A binder for this site on the putative gamma-glutamylcyclotransferase of Methylohalomonas lacus faces a chemically mixed surface. Aromatic and aliphatic side chains lie among acids and arginines, spread over helices and loops, so a nanobody has to cover the greasy parts without stranding a charge or a hydrogen-bonding group. The structures and binding effects described here are all computed, and none is measured.

The target sequence is: MSRYGVFVYGTLLDADLRCEVCGRSVPAAPARLPDYRRYRLRNLPYPGIVAEPGAEVVGQLLDVDARTLAALDRYEDSCYERRLLEVDSEAGRQRAYVYVIPQARRHLIDPRDWDLDRWRRWARRRG

The starting nanobody, which has no reliable modelled pose, is: QVQLQESGGGLVQAGGSLRLSCAASGSISSFSVVGWYRQAPGKQRELVAAILKKGFIVYANSVKGRFTISRDNAANTVYLQMNSLKPEDTAVYYCNVIYISDSGDSLAYWGQGTQVTVSS

The predicted pose of the binder on its target:
Amino acid sequence: MSRYGVFVYGTLLDADLRCEVCGRSVPAAPARLPDYRRYRLRNLPYPGIVAEPGAEVVGQLLDVDARTLAALDRYEDSCYERRLLEVDSEAGRQRAYVYVIPQARRHLIDPRDWDLDRWRRWARRRG
Amino acid sequence: QVQLQESGGGLVQAGGSLRLSCAASGSISSFSVVGWYRQAPGKQRELVAAILKKGFIVYANSVKGRFTISRDNAANTVYLQMNSLKPEDTAVYYCNVIYISDSGDSLAYWGQGTQVTVSS
Repeated sequence: MSRYGVFVYGTLLDADLRCEVCGRSVPAAPARLPDYRRYRLRNLPYPGIVAEPGAEVVGQLLDVDARTLAALDRYEDSCYERRLLEVDSEAGRQRAYVYVIPQARRHLIDPRDWDLDRWRRWARRRG
Repeated sequence: QVQLQESGGGLVQAGGSLRLSCAASGSISSFSVVGWYRQAPGKQRELVAAILKKGFIVYANSVKGRFTISRDNAANTVYLQMNSLKPEDTAVYYCNVIYISDSGDSLAYWGQGTQVTVSS
């Protein structure tokens, strides 16, 4: 059975939401994505990341099967593109799927930082 | 330009039910977020329920299991079925949509709100 790495940096950092979206608990470990930066998206409660040399996104690396990857694709807004990028974790560097804002949609970026507490307040999910 | 019209609010006794409606002038299925918020006196406006694009639904923990958000794409209407109402649910309820335009701008539209009052 095929296994996939997925790097998450936004709403899916919330373990309860992640379990709800995936339909099960999935293995997760701390990870970092180099040369990307996380921002708010204008008028949206969830963030996006864009390429930015020298920056870094702190997140988690998920280990999922094909059914769970399909669930993640259904969860993510059409403004994202799924890409295969190299991420760093305690296990070393590996390729993982990442949902990014493509260059053509950079105007969706609100140039303020996003964090999970903003999502939790919006969704009224205290953690 | 999207216009939103809420209806269905009113006075109800605790334990009762209400169904809120929000009629939209645009296609409801095209919005990135469609949702209901509420604001009680002296409190900040807060999310109650939302439908994200591709159908994922979010509920505030305080209403989960009691409230159901739904939409009727043919009628361009979103609903909030509110069951087992409590005095703590008393608030003005607002419909909200967020739309990403063809030019890539995200735009937010709000209704004027409908009062829900739950008495003991």

Residues are numbered sequentially along each chain, without an antibody numbering scheme. Substitutions are always in the nanobody.

The first trial is Asp105Ser in CDR3, where the aspartate has no assignable partner. The variant is inferior by the score. It too lacks a trustworthy pose, so contacts cannot say why losing the charge is unfavorable.

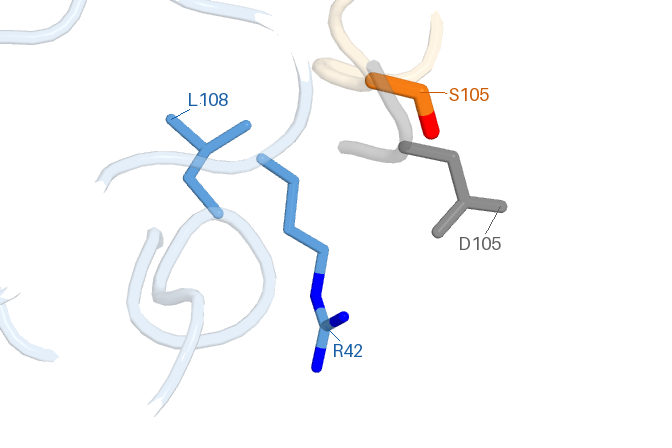
Asp105Ser near target Arg42 and Leu108, with the old side chain gray, the new one orange and target residues blue. In every panel, a dashed line is a polar contact in that particular model; the discussion ignores those that don't recur across predictions.

Val33Lys puts a long, charged side chain in CDR1, replacing a valine whose contacts are unknown. The predicted effect is negative. The pose stays uncertain and offers no explanation.

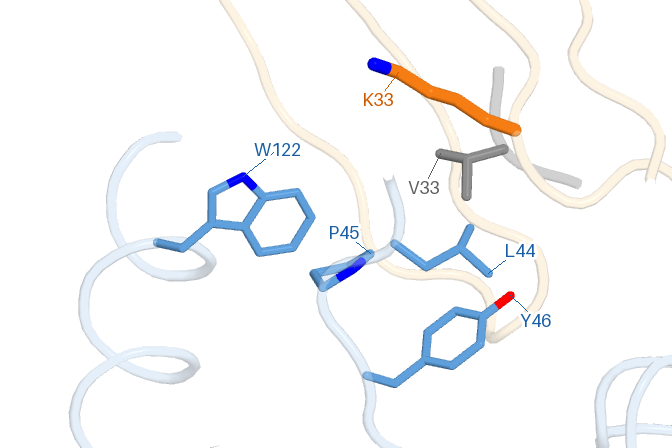
Val33Lys with target Leu44, Pro45, Tyr46 and Trp122.

Phe56Asp/Ile98His makes two hydrophobic residues polar, one in CDR2 and one in CDR3, neither with defined contacts. The pair is predicted to destabilize the complex. Lost nonpolar surface may matter, but no dependable pose emerges to test that.

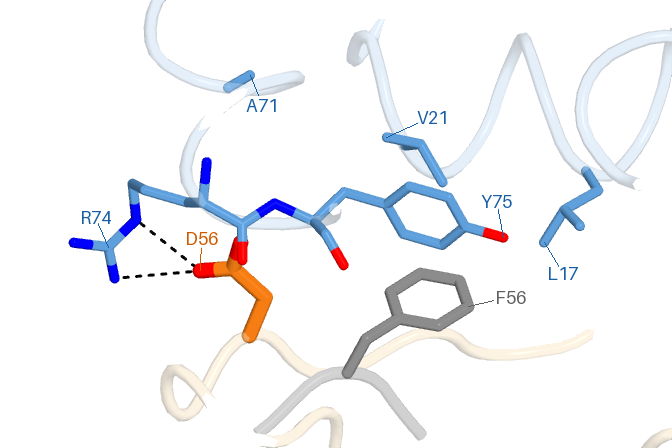
Phe56Asp with target Leu17, Val21, Ala71, Arg74 and Tyr75.

Lys54Tyr trades a CDR2 lysine, likewise without known partners, for an aromatic ring. By the score this is inferior to the starting design, which remains the current lead. The placement is still too doubtful to interpret.

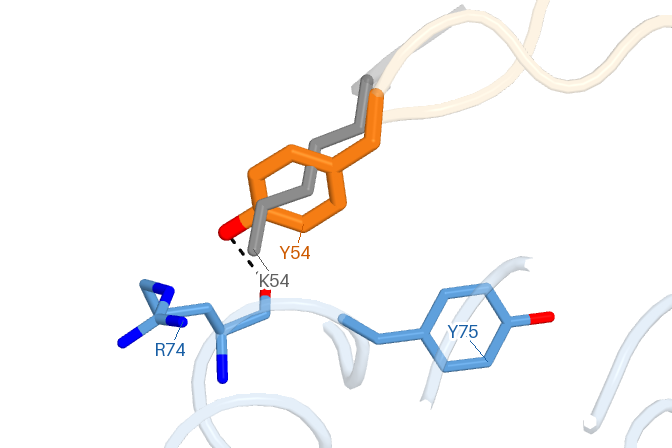
Lys54Tyr near target Arg74 and Tyr75, with the old binder laid onto the new pose.

Ile98Val removes one carbon from a CDR3 side chain with no established contacts. The predicted effect is positive, and the variant becomes the current lead. There is now a credible pose, with Val98 resting against target Asn43 and Leu44. The shorter side chain may let CDR3 sit closer to that loop.

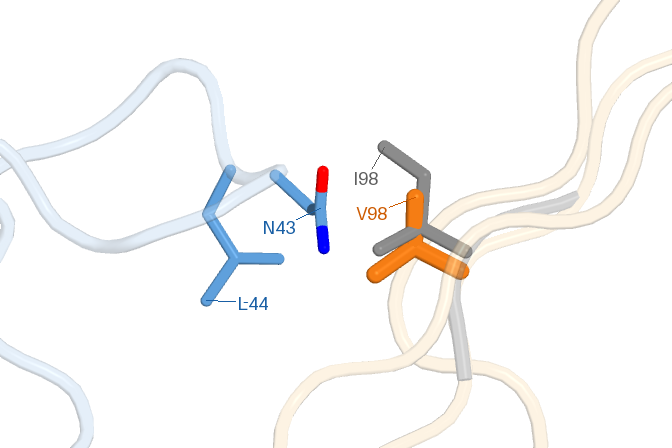
Ile98Val with target Asn43 and Leu44.

Lys54Tyr/Asp105Asn alters a lysine that lies against target Arg74 and an aspartate that hydrogen-bonds to target His107. The variant is far inferior by the score, and its pose becomes unreliable. Tyr54 was also unfavorable alone, which makes it a suspect, but Asn105 may contribute.

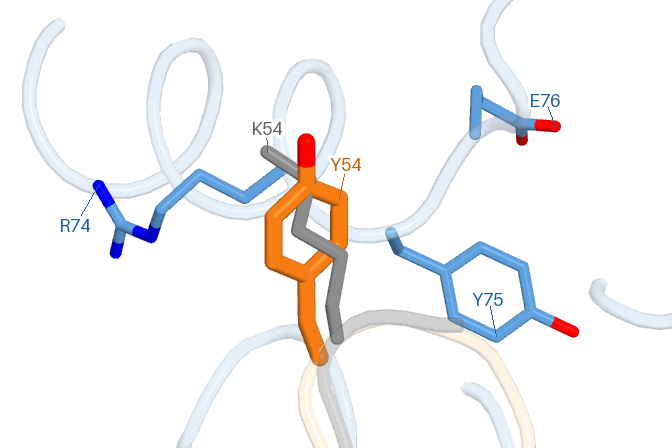
Lys54Tyr with target Arg74, Tyr75 and Glu76.

Gly104Glu/Leu107Trp enlarges two CDR3 residues. Gly104 bonds through its backbone to target His107, while the nanobody's Leu107 only grazes target Asn43. The predicted effect is strongly negative, with no settled pose. The loop may need glycine's conformational freedom or lack room for an indole.

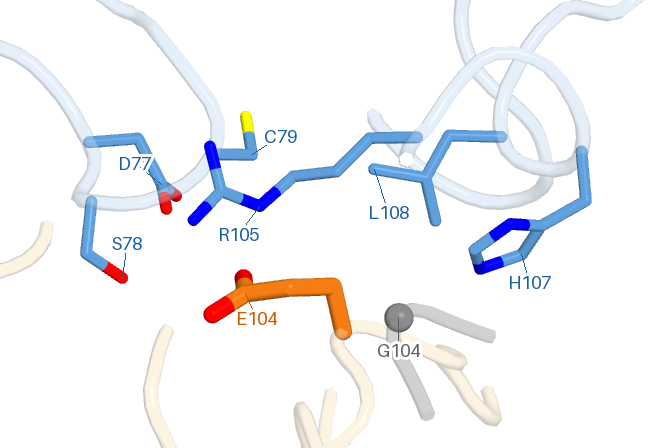
Gly104Glu with target Asp77, Ser78, Cys79, Arg105, His107 and Leu108.

Lys53Gly/Asp105Ser removes a CDR2 lysine that brushes target Asp77 and Ser78, along with the aspartate bonded to target His107. This pair is predicted to stabilize the complex and is carried forward. Gly53 makes no lasting contact, Ser105 bonds to His107 through its backbone, and the nanobody's Ile100 now reaches target Leu108. CDR3 may be seating more snugly, though neither substitution can take the credit. Ser105 was unfavorable in the starting design, so its effect may depend on context.

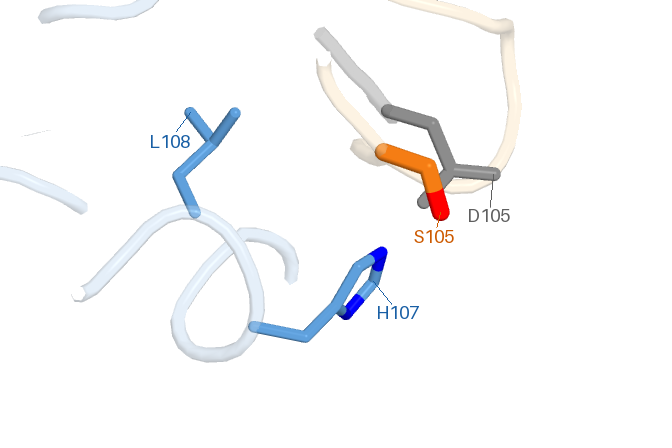
Asp105Ser with target His107 and Leu108.

Val58Glu/Ala108His changes a CDR2 valine nestled against target Trp119 and Ala123, and a CDR3 alanine touching target Asn43. The variant is predicted to destabilize the complex severely, and no convincing pose survives. Burying a carboxylate on that nonpolar patch would be costly, and histidine could also crowd Asn43.

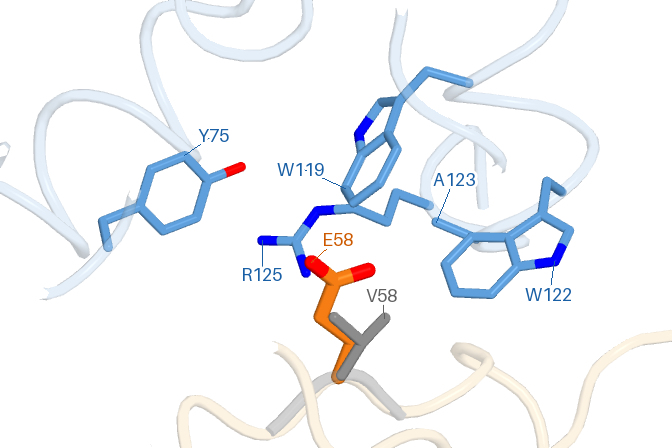
Val58Glu near target Tyr75, Trp119, Trp122, Ala123 and Arg125, with the variant laid onto the earlier design's pose.

Val98Tyr/Ser106Tyr replaces two residues facing the same target loop. Val98 contacts Asn43 and Leu44, while Ser106 hydrogen-bonds to the Arg42 backbone and to Asn43, using both its hydroxyl and its main chain. The result is far inferior by the score. The pose dissolves into uncertainty, plausibly because two rings cannot fit where small side chains sat.

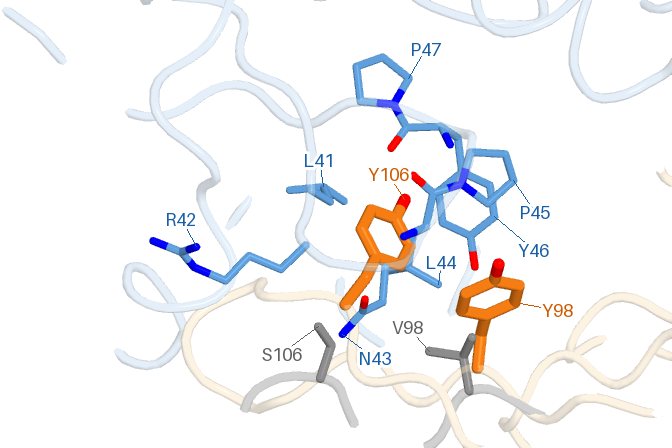
Ser106Tyr and Val98Tyr near target residues Leu41 to Pro47, with the variant laid onto the earlier design's pose.

Ser106Thr/Ala108Pro changes that same hydrogen-bonding serine and the alanine on target Asn43. The predicted effect is heavily negative, and the nanobody can no longer be placed reliably. Threonine keeps the hydroxyl but adds a branch, while proline removes an amide hydrogen and restricts the backbone. Either could distort the strand.

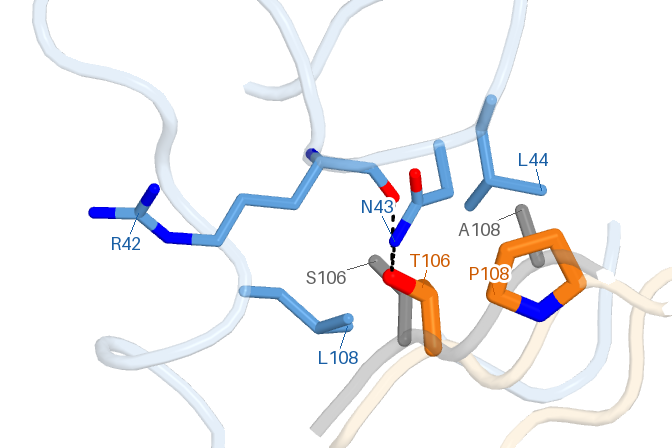
Ser106Thr and Ala108Pro with target Arg42, Asn43, Leu44 and Leu108.

In Val33Ser/Val98Ile, the first valine skims target Leu44, Pro45 and Tyr46, and the second sits on target Asn43 and Leu44. The pair is predicted to destabilize the complex greatly, leaving no clear pose. Restoring isoleucine undoes an earlier gain and is a likely cause, although a polar Ser33 could add to the loss.

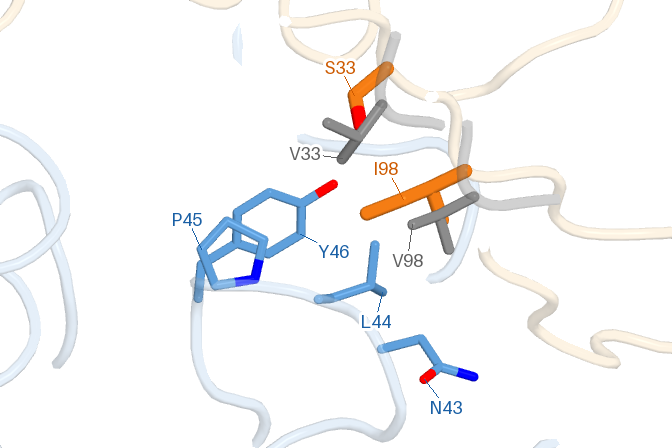
Val98Ile and Val33Ser with target Asn43, Leu44, Pro45 and Tyr46.

Val34Leu lengthens a CDR1 residue that has no persistent target contact. The variant is superior by the score and becomes the current lead. Leu34 also stays off the target, but the nanobody's Lys54 gains a hydrogen bond to the backbone of target Asp73, while its Leu52 leaves target Trp119. Position 34 usually points into the nanobody core, so the effect is probably an indirect adjustment of the loops.

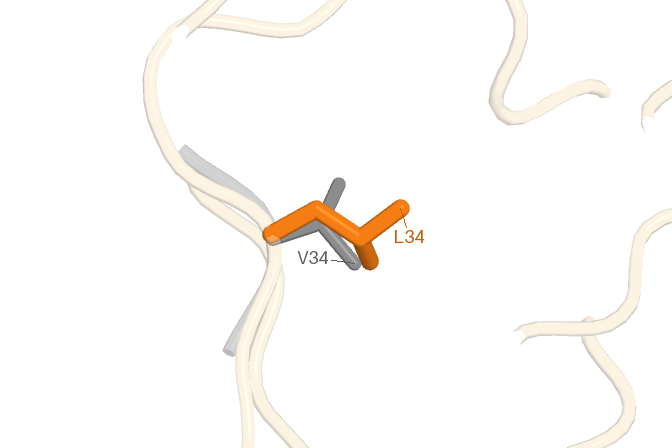
Val34Leu, with no target residue close enough to be drawn.

Val33Phe enlarges a valine that now leans on target Trp122. The predicted effect is negative. Phe33 meets target Leu44 and Pro45 instead, Leu52 reaches target Tyr75, and Lys64 forms a salt bridge with target Glu20. However, the nanobody's Tyr37 and Ala50 lose target Trp122, and its Leu47 loses target Ala123. The ring seems to shift the nanobody off that helix, at a price the new contacts do not repay.

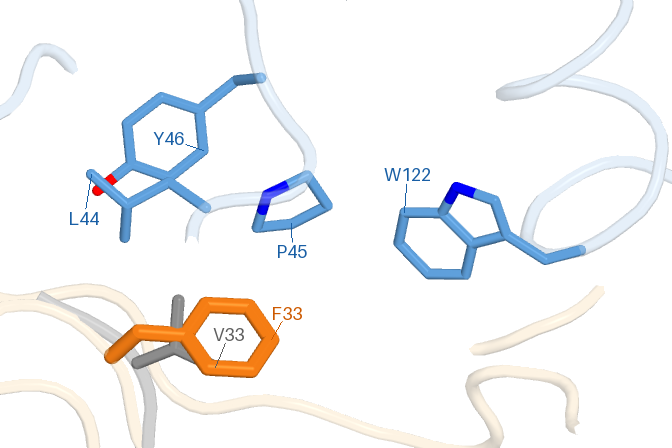
Val33Phe with target Leu44, Pro45, Tyr46 and Trp122.

Ser106Ala deletes the hydroxyl from the serine bonded to target Arg42 and Asn43. By the score it is inferior. Ala106 keeps the main-chain bond to Asn43 and touches target Leu44, but the other hydrogen bonds are gone. This single substitution suggests that the hydroxyl itself is useful.

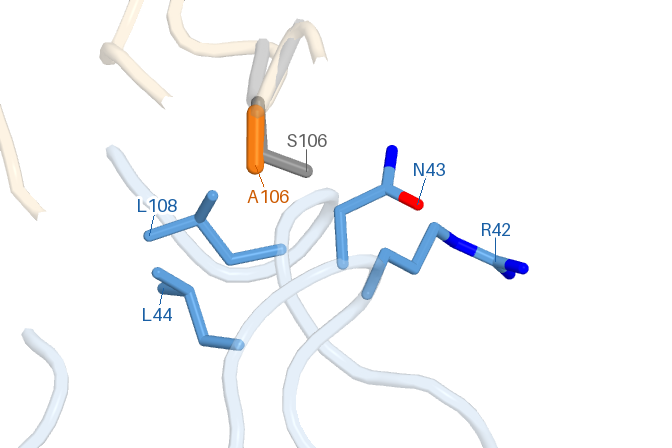
Ser106Ala with target Arg42, Asn43, Leu44 and Leu108.

Tyr59Leu/Ser105Arg replaces a CDR2 tyrosine at the fringe of target Ala123 and the serine whose backbone bonds to target His107. The pair is predicted to stabilize the complex and is kept. Leu59 remains marginal to Ala123, and Arg105 gives up the His107 bond and only brushes target Leu108. These contacts do not explain the gain.

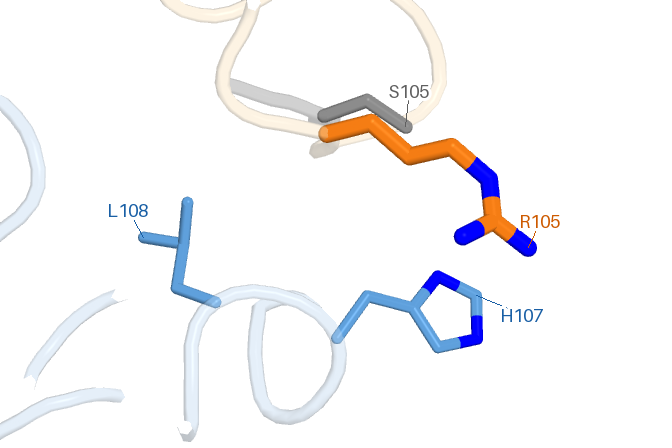
Ser105Arg with target His107 and Leu108.

That variant is the best of the run, far superior to the start by the score and with a confidently modelled interface. It carries Val34Leu/Lys53Gly/Tyr59Leu/Ile98Val/Asp105Arg.

Its sequence is: QVQLQESGGGLVQAGGSLRLSCAASGSISSFSVLGWYRQAPGKQRELVAAILGKGFIVLANSVKGRFTISRDNAANTVYLQMNSLKPEDTAVYYCNVVYISDSGRSLAYWGQGTQVTVSS

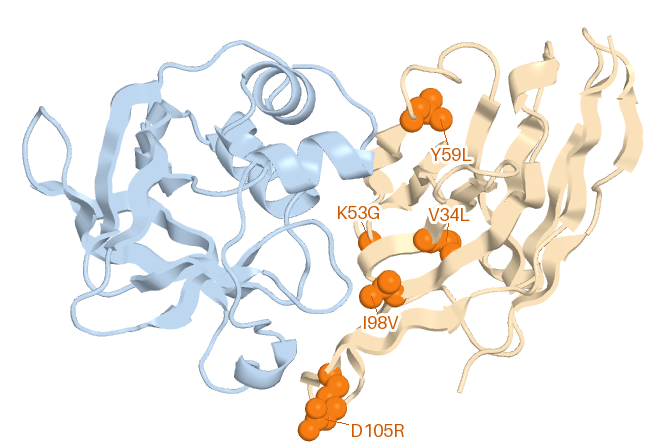
The whole final complex, with the target pale blue, the binder pale orange and side chains that differ from the start as orange spheres.

The predictions favor small CDR3 side chains against the target's Arg42 to Leu44 loop: valine rather than isoleucine at 98, a serine hydroxyl at 106 and probably alanine at 108. Nearby, the nanobody's Ile100 covers target Cys79 and Leu108.

On the target's Trp119, Trp122 and Ala123, they favor a compact nonpolar face made of Val33, Leu47, Ala50 and Val58. Tyr37 adds a hydrogen bond to Trp122, while Glu46 and the Asn61 backbone engage target Arg124. Phe56 supplies a ring for target Leu17, Val21 and Tyr75. Lys54 bonds to the backbone of target Asp73 and Glu76, and Ser32 bonds to target Asp77. Several of these positions were never varied, so their roles rest on the model alone.

The predictions argue against bulk or charge at 33, tyrosine at 54 and losing the hydroxyl at 106. Less certainly, because the substitutions came in pairs, they disfavor acids at 56 and 58 and larger or stiffer residues at 98, 104 and 106 to 108. Positions 34, 53, 59 and 105, which end up with little or no target contact, appear to leave more room for change.